The FlgD/Vpr Ig-like domain-containing protein from a candidate division KSB1 bacterium poses a problem of mixed chemistry. Its site spreads aromatic and aliphatic side chains across β-strands and a loop, with lysines alongside, so a binder has to cover nonpolar surface without stranding charged groups away from water.

Target sequence: MRYQISEQGIVSLKIYNLLGQEVKLLLEKKQAPGVYSLKWNGMNNLGLSVPSGVYFLSIEVKNDKGVVFSQIKKMTLLR

Starting design, an 82-residue minibinder: MNKIEVEKLGEGELLVKVPASYSPISALIVILGALVIYLPDEKFDDSTDEITQKIFDSLKNTDDDGYFVINIDELEIKKIKQ

All structures and outcomes here come from computer prediction, and none is measured.

Initially, Leu28, Ile29, Leu32 and Val36 of the binder's first helix together cover target Tyr16, Gly20, Val54, Phe56 and Ile72. From the second helix, Phe44 meets target Phe56 and Lys74, and the binder's own Phe56 meets target Ser70. Each variant is made from the template, the best design so far, and compared with it.

## Variant 1: Phe44Leu

Once Phe44Leu is in the sequence, predicted affinity is about unchanged. The binder's ring rests against target Phe56 and Lys74, whereas the smaller leucine only grazes Lys74. The ring's contacts seem dispensable in this setting, but the template keeps Phe44.

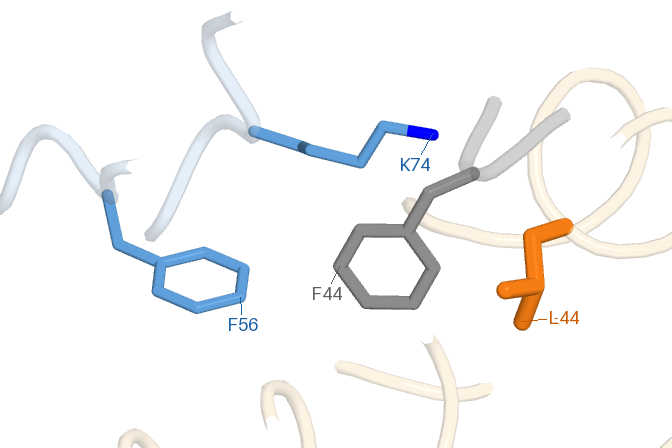
Phe44Leu beside target Phe56 and Lys74, with the old side chain in gray, the new one in orange and target residues in blue. Dashes in these pictures mark polar contacts in a single prediction; the discussion ignores those that don't recur across predictions.

## Variant 2: Thr48Met

The Thr48Met variant shows improved predicted binding. Threonine, on the binder's second helix, has no lasting contact, while methionine reaches target Phe56, Ile72, Lys73 and Lys74. Its long, flexible side chain probably suits both the hydrophobic residues and the nonpolar parts of the lysines. Binder Asp45 also gains a salt bridge to target Lys74. This variant becomes the template.

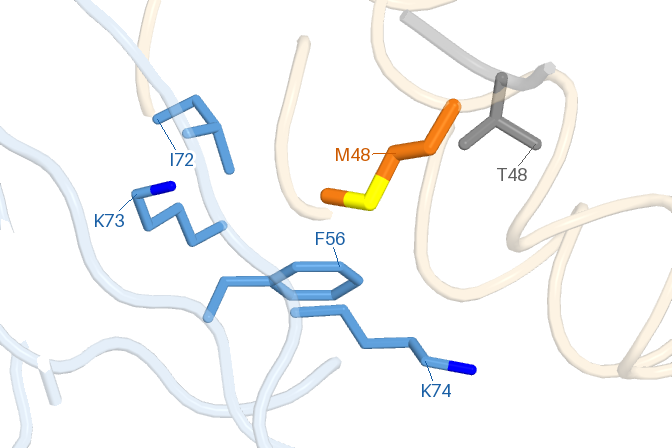
Thr48Met with target Phe56, Ile72, Lys73 and Lys74.

## Variant 3: Pro24Leu

With Pro24Leu included, the binder is expected to track the template closely. Neither residue at this first-helix position holds a contact with the target, so the added hydrophobic bulk apparently has nothing to cover. Pro24 stays.

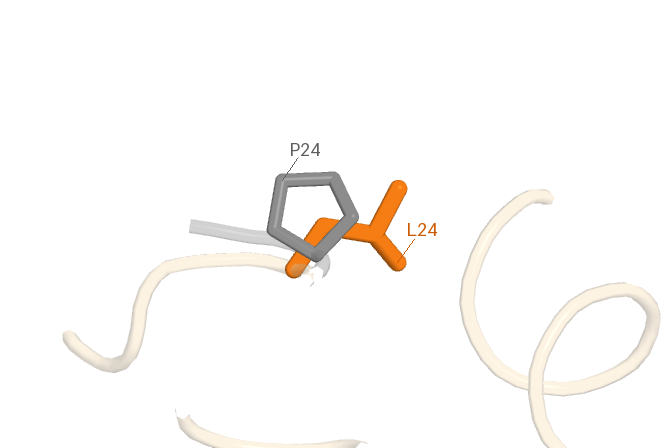
Pro24Leu, with no target residue near enough to draw.

## Variant 4: Val36Ala/Phe44Met

The predicted effect of Val36Ala/Phe44Met on binding is a reduction. In the template, binder Val36 brushes target Val54, Phe56 and Lys74, and Phe44 lies against Lys74. The variant cannot be placed reliably, so its contacts are unknown. Trimming both side chains may loosen the hydrophobic cover, but their effects cannot be separated. Both mutations are dropped.

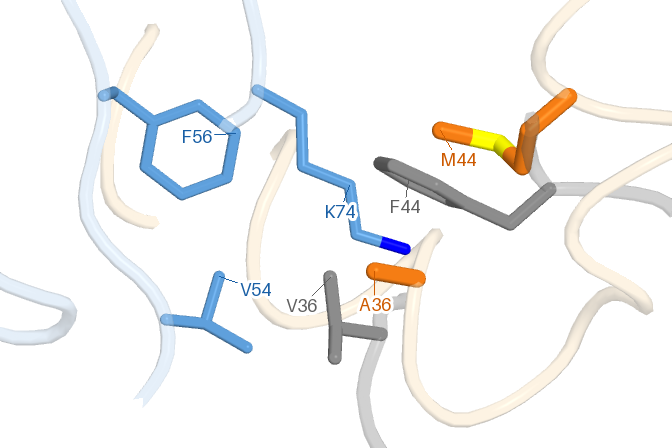
Val36Ala/Phe44Met with target Val54, Phe56 and Lys74.

## Variant 5: Gly33Thr/Phe44Tyr

With Gly33Thr/Phe44Tyr in place, predicted affinity is far lower. Gly33, in the binder's first helix, just reaches target Leu18 and Phe56, and Phe44 meets target Lys74. No dependable complex emerges for the variant. Threonine may crowd a close approach, or tyrosine's hydroxyl may fit poorly. The template stands.

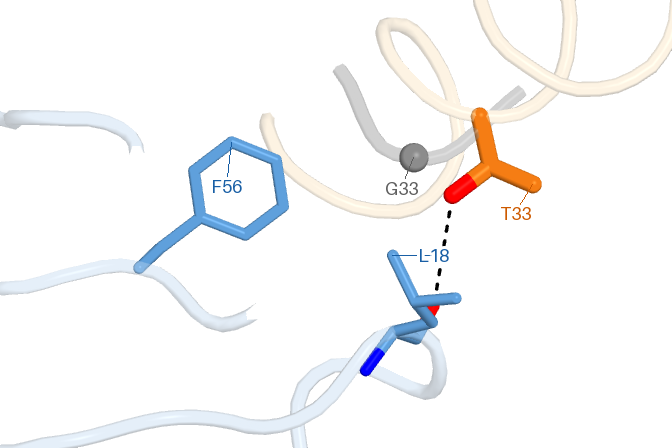
Gly33Thr with target Leu18 and Phe56.

## Variant 6: Ile29Thr/Asp45Asn

The Ile29Thr/Asp45Asn variant shows reduced predicted binding, and its placement is uncertain. Binder Ile29 spans target Tyr16, Gly20, Phe56 and Ile72, where threonine offers less nonpolar surface. Asparagine lacks the charge with which Asp45 pairs with target Lys74. Either loss could matter, and neither mutation is kept.

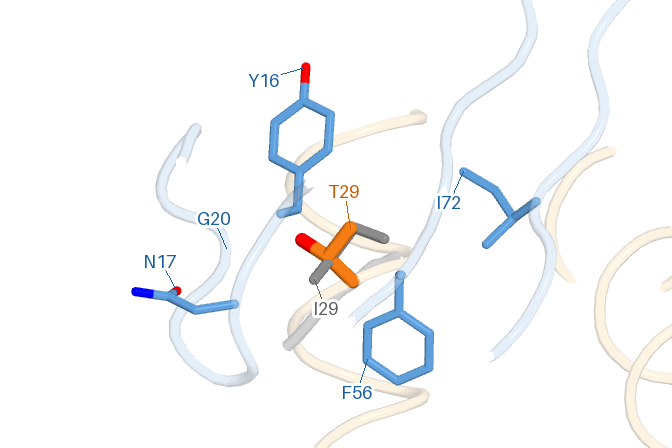
Ile29Thr with target Tyr16, Asn17, Gly20, Phe56 and Ile72.

## Variant 7: Leu28Phe/Asp45Ala

As long as Leu28Phe/Asp45Ala is included, the binder is expected to fall far short of the template. Binder Leu28 lightly touches target Ile72, and Asp45 pairs with target Lys74. Alanine cannot form that salt bridge and the ring may be too bulky, but without a trustworthy complex the cause remains open. The pair is discarded.

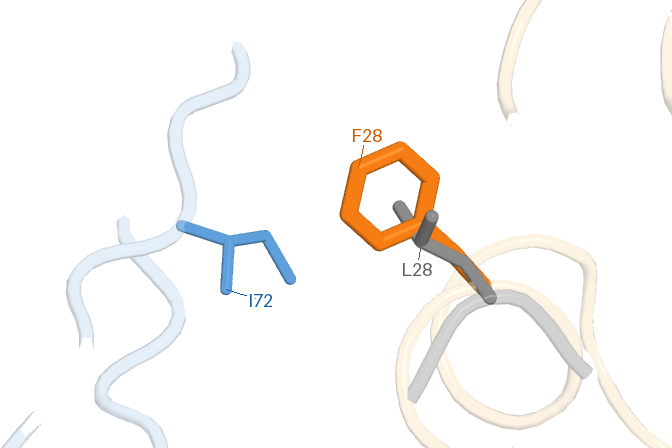
Leu28Phe beside target Ile72.

## Variant 8: Leu32Ile

The predicted effect of Leu32Ile on binding is a large reduction. Binder Leu32 sits against target Phe56 and Ile72, while the variant finds no reliable binding position. The two residues are isomers, which points to shape: isoleucine branches next to the backbone and may fit this helical position poorly. Leu32 stays.

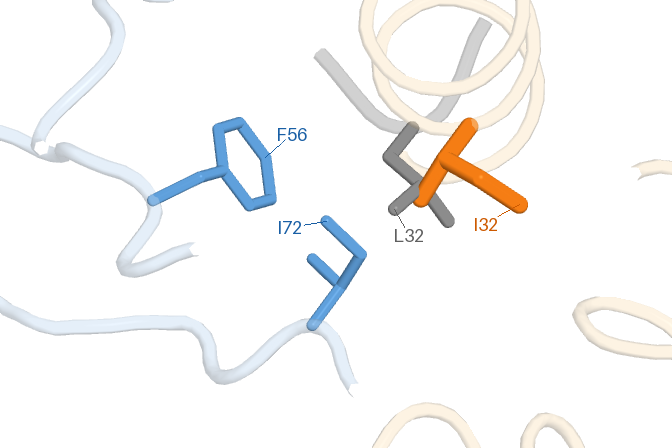
Leu32Ile with target Phe56 and Ile72.

## Variant 9: Thr52Ile

Once Thr52Ile is in the sequence, predicted affinity is higher. Both residues contact target Ile72 from the binder's second helix, but isoleucine replaces a hydroxyl with hydrocarbon, plausibly a better match for an aliphatic partner. Binder Ile4 also gains contact with target Leu19. The template now carries Thr52Ile.

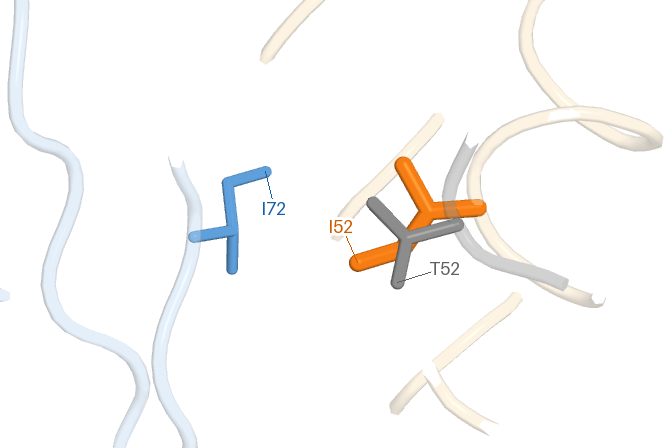
Thr52Ile beside target Ile72.

## Variant 10: Leu39Met/Asp57Asn

The Leu39Met/Asp57Asn variant shows improved predicted binding. Binder position 39 lies in a loop and 57 in the second helix, and neither holds a target contact before or after. Contacts therefore do not explain the gain. Both mutations join the template.

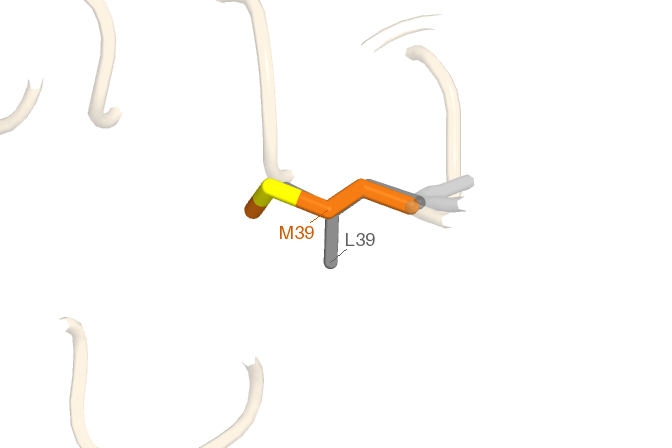
Leu39Met, with no target residue within drawing range.

## Variant 11: Ile4Phe/Val30Glu

With Ile4Phe/Val30Glu included, the binder is expected to underperform the template. Binder Ile4 and Val30 both contact target Leu19. Phe4 loses that contact, while Glu30 lies against target Leu19 and Gly20, bringing charge to a nonpolar spot. Binder Val36 gains target Leu18, but binder Ser26 loses its hydrogen bond to the Gly20 backbone. A poorer fit to this loop may explain the decline, though neither mutation is isolated. The template is retained.

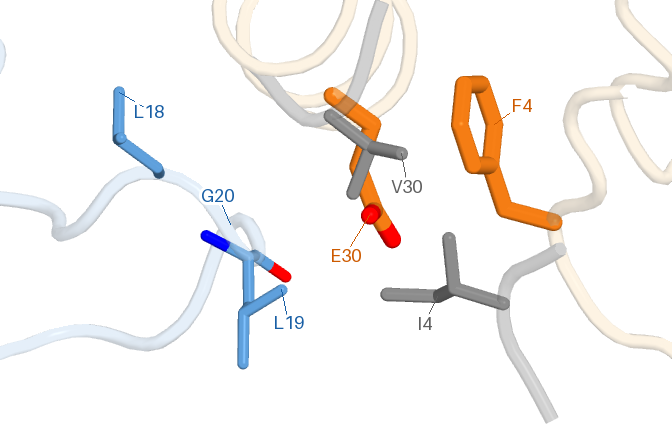
Ile4Phe/Val30Glu with target Leu18, Leu19 and Gly20.

## Variant 12: Met1Tyr

The predicted effect of Met1Tyr on binding is a reduction. The binder's first residue makes no stable target contact as either methionine or tyrosine, so the contacts offer no explanation. Met1 stays.

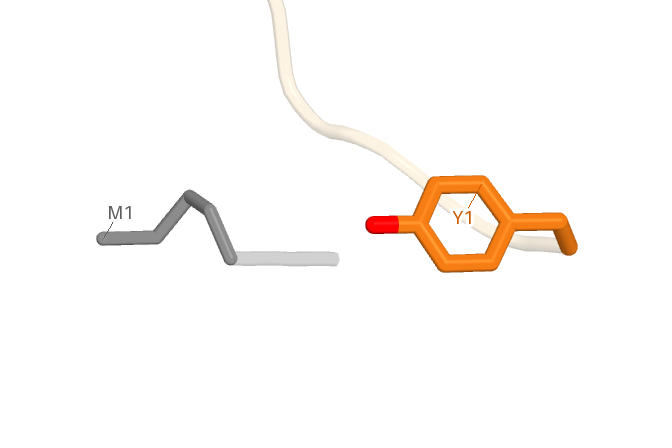
Met1Tyr, with the old binder overlaid on the new pose and no target residue near enough to draw.

## Variant 13: Ile4Val/Ser58Val

With Ile4Val/Ser58Val in place, predicted affinity is higher. The shorter Val4, in a binder loop, only skims target Leu19, and binder position 58 in the second helix remains out of contact. Binder Ile37, however, now meets target Leu18. That added hydrophobic contact may help, though neither mutation can be credited alone. Both are carried forward.

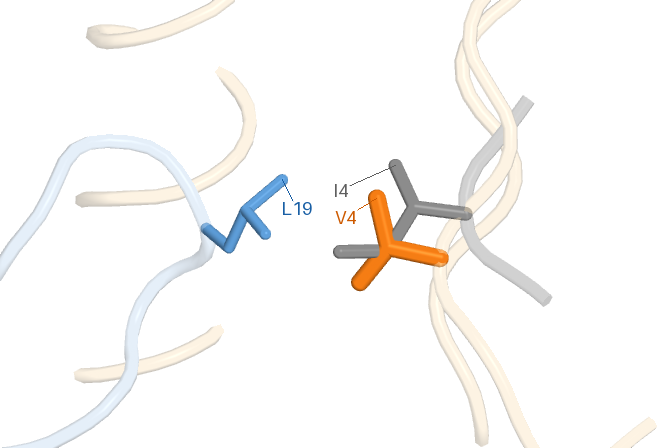
Ile4Val beside target Leu19.

## Variant 14: Leu32Val

The Leu32Val variant shows greatly reduced predicted binding. Valine still contacts target Phe56, but binder Phe44 loses its own contact with that ring. Like isoleucine, valine is β-branched and favors helices less than leucine does, so both may disturb how the binder seats here. Leu32 is kept.

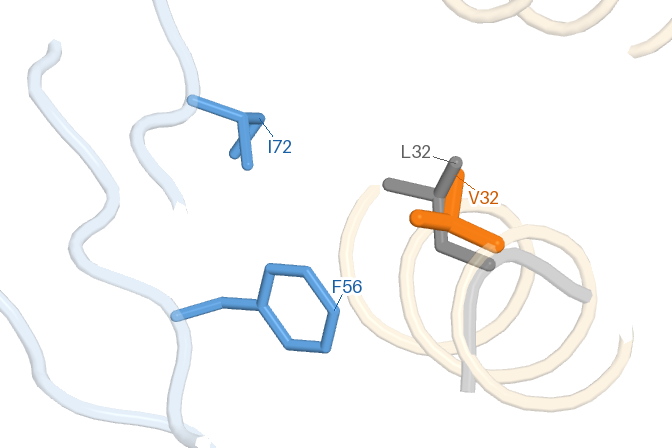
Leu32Val with target Phe56 and Ile72.

## Variant 15: Tyr22Trp

As long as Tyr22Trp is included, the binder is expected to trail the template by far. Tyr22, in a binder loop, grazes target Leu19, whereas tryptophan presses against target Gly20. The larger ring may crowd the target's loop, although the contacts do not clearly account for so large a loss. Tyr22 stays.

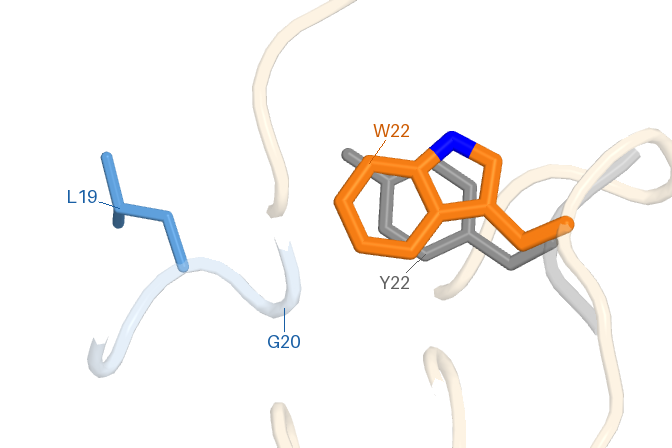
Tyr22Trp with target Leu19 and Gly20.

## Variant 16: Ile70Val

The predicted effect of Ile70Val on binding is roughly neutral. Neither residue contacts the target from this position in the binder's third strand. Elsewhere, binder Tyr22 gains a hydrogen bond to the backbone of target Leu19, and binder Val36 settles against target Phe56, with no evident benefit. The template is unchanged.

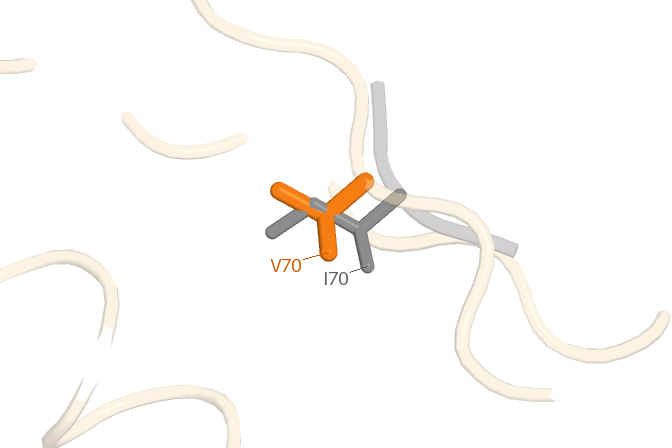
Ile70Val, with no target residue close enough to show.

## Variant 17: Leu28Tyr

Once Leu28Tyr is in the sequence, predicted affinity is far lower. Tyrosine keeps leucine's contact with target Ile72, and binder Leu32 gains contact there too, so lost contacts are not the explanation. Together with the earlier variant containing Phe28, this suggests that a rigid ring fits poorly here. Leu28 stays.

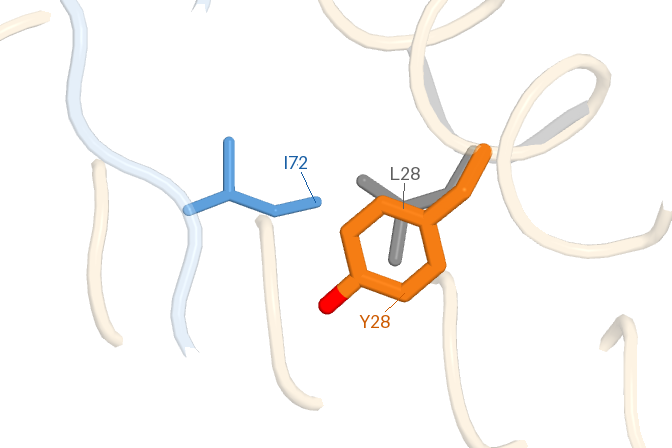
Leu28Tyr beside target Ile72.

## Variant 18: Gly10Ser/Ile70Val

The Gly10Ser/Ile70Val variant shows essentially unchanged predicted binding. These positions, in the binder's first and third strands, stay clear of the target before and after, which may be why small changes are tolerated. Neither mutation is adopted.

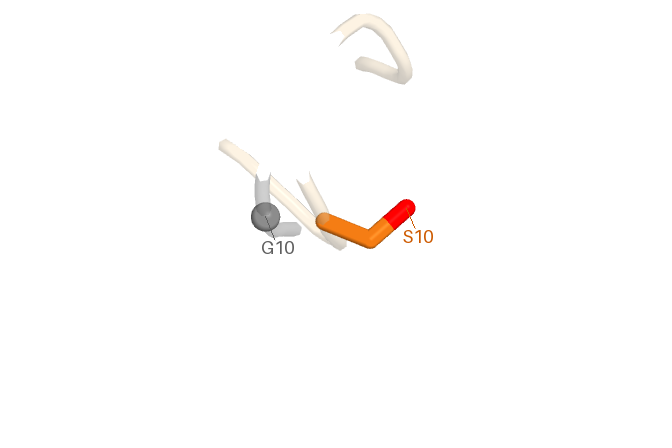
Gly10Ser, with no target residue near enough to draw.

## Variant 19: Ile29Asn/Ile52Pro

With Ile29Asn/Ile52Pro included, the binder is expected to bind far more weakly than the template, and the modelled complex is unreliable. Asparagine puts a polar amide where binder Ile29 covers target Tyr16, Gly20, Phe56 and Ile72. Proline replaces Ile52, which lightly touches target Ile72, and may distort the second helix. Either could be responsible, and both are dropped.

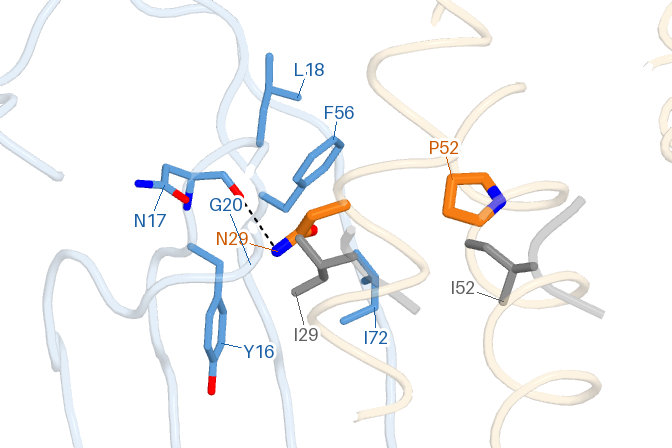
Ile29Asn/Ile52Pro with target Tyr16, Asn17, Leu18, Gly20, Phe56 and Ile72.

## The final design

The overall best is variant 13, carrying Ile4Val/Leu39Met/Thr48Met/Thr52Ile/Asp57Asn/Ser58Val. It is predicted to bind far better than the starting design, with a confidently modelled interface.

Final sequence: MNKVEVEKLGEGELLVKVPASYSPISALIVILGALVIYMPDEKFDDSMDEIIQKIFNVLKNTDDDGYFVINIDELEIKKIKQ

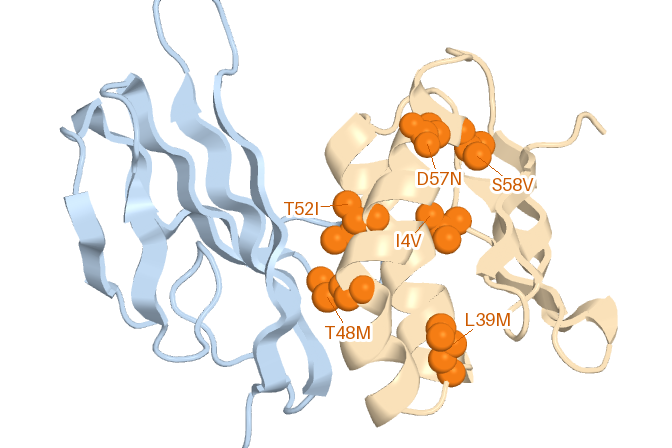
The final complex, with the target pale blue, the binder pale orange and side chains that differ from the start as orange spheres.

## What this target wants

The predictions favor closely fitted hydrophobic cover over target Phe56 and Ile72. The binder's first helix supplies Leu28, Leu32 and Ile29, the last also reaching target Tyr16 and Gly20. On the second helix, the clearest preferences are for a long, flexible methionine at 48 and nonpolar isoleucine at 52. Binder Phe44 and acidic Asp45 meet target Lys74, although leucine is tolerated at 44 in the starting design and the salt bridge is never tested alone.

Around this core, the modelled interface uses aliphatic binder residues: Ile25 on target Tyr16, Val30 on Leu19, Val36 on Val54 and Ile37 on Leu18. Binder Ser26 adds a hydrogen bond to the backbone of target Gly20.

The predictions argue against β-branched residues at binder position 32, tryptophan at 22, and tyrosine at 1 or 28. Paired mutations also suggest, less firmly, avoiding phenylalanine at 28, polar residues at 29, charge at 30, added bulk at 33 and proline at 52.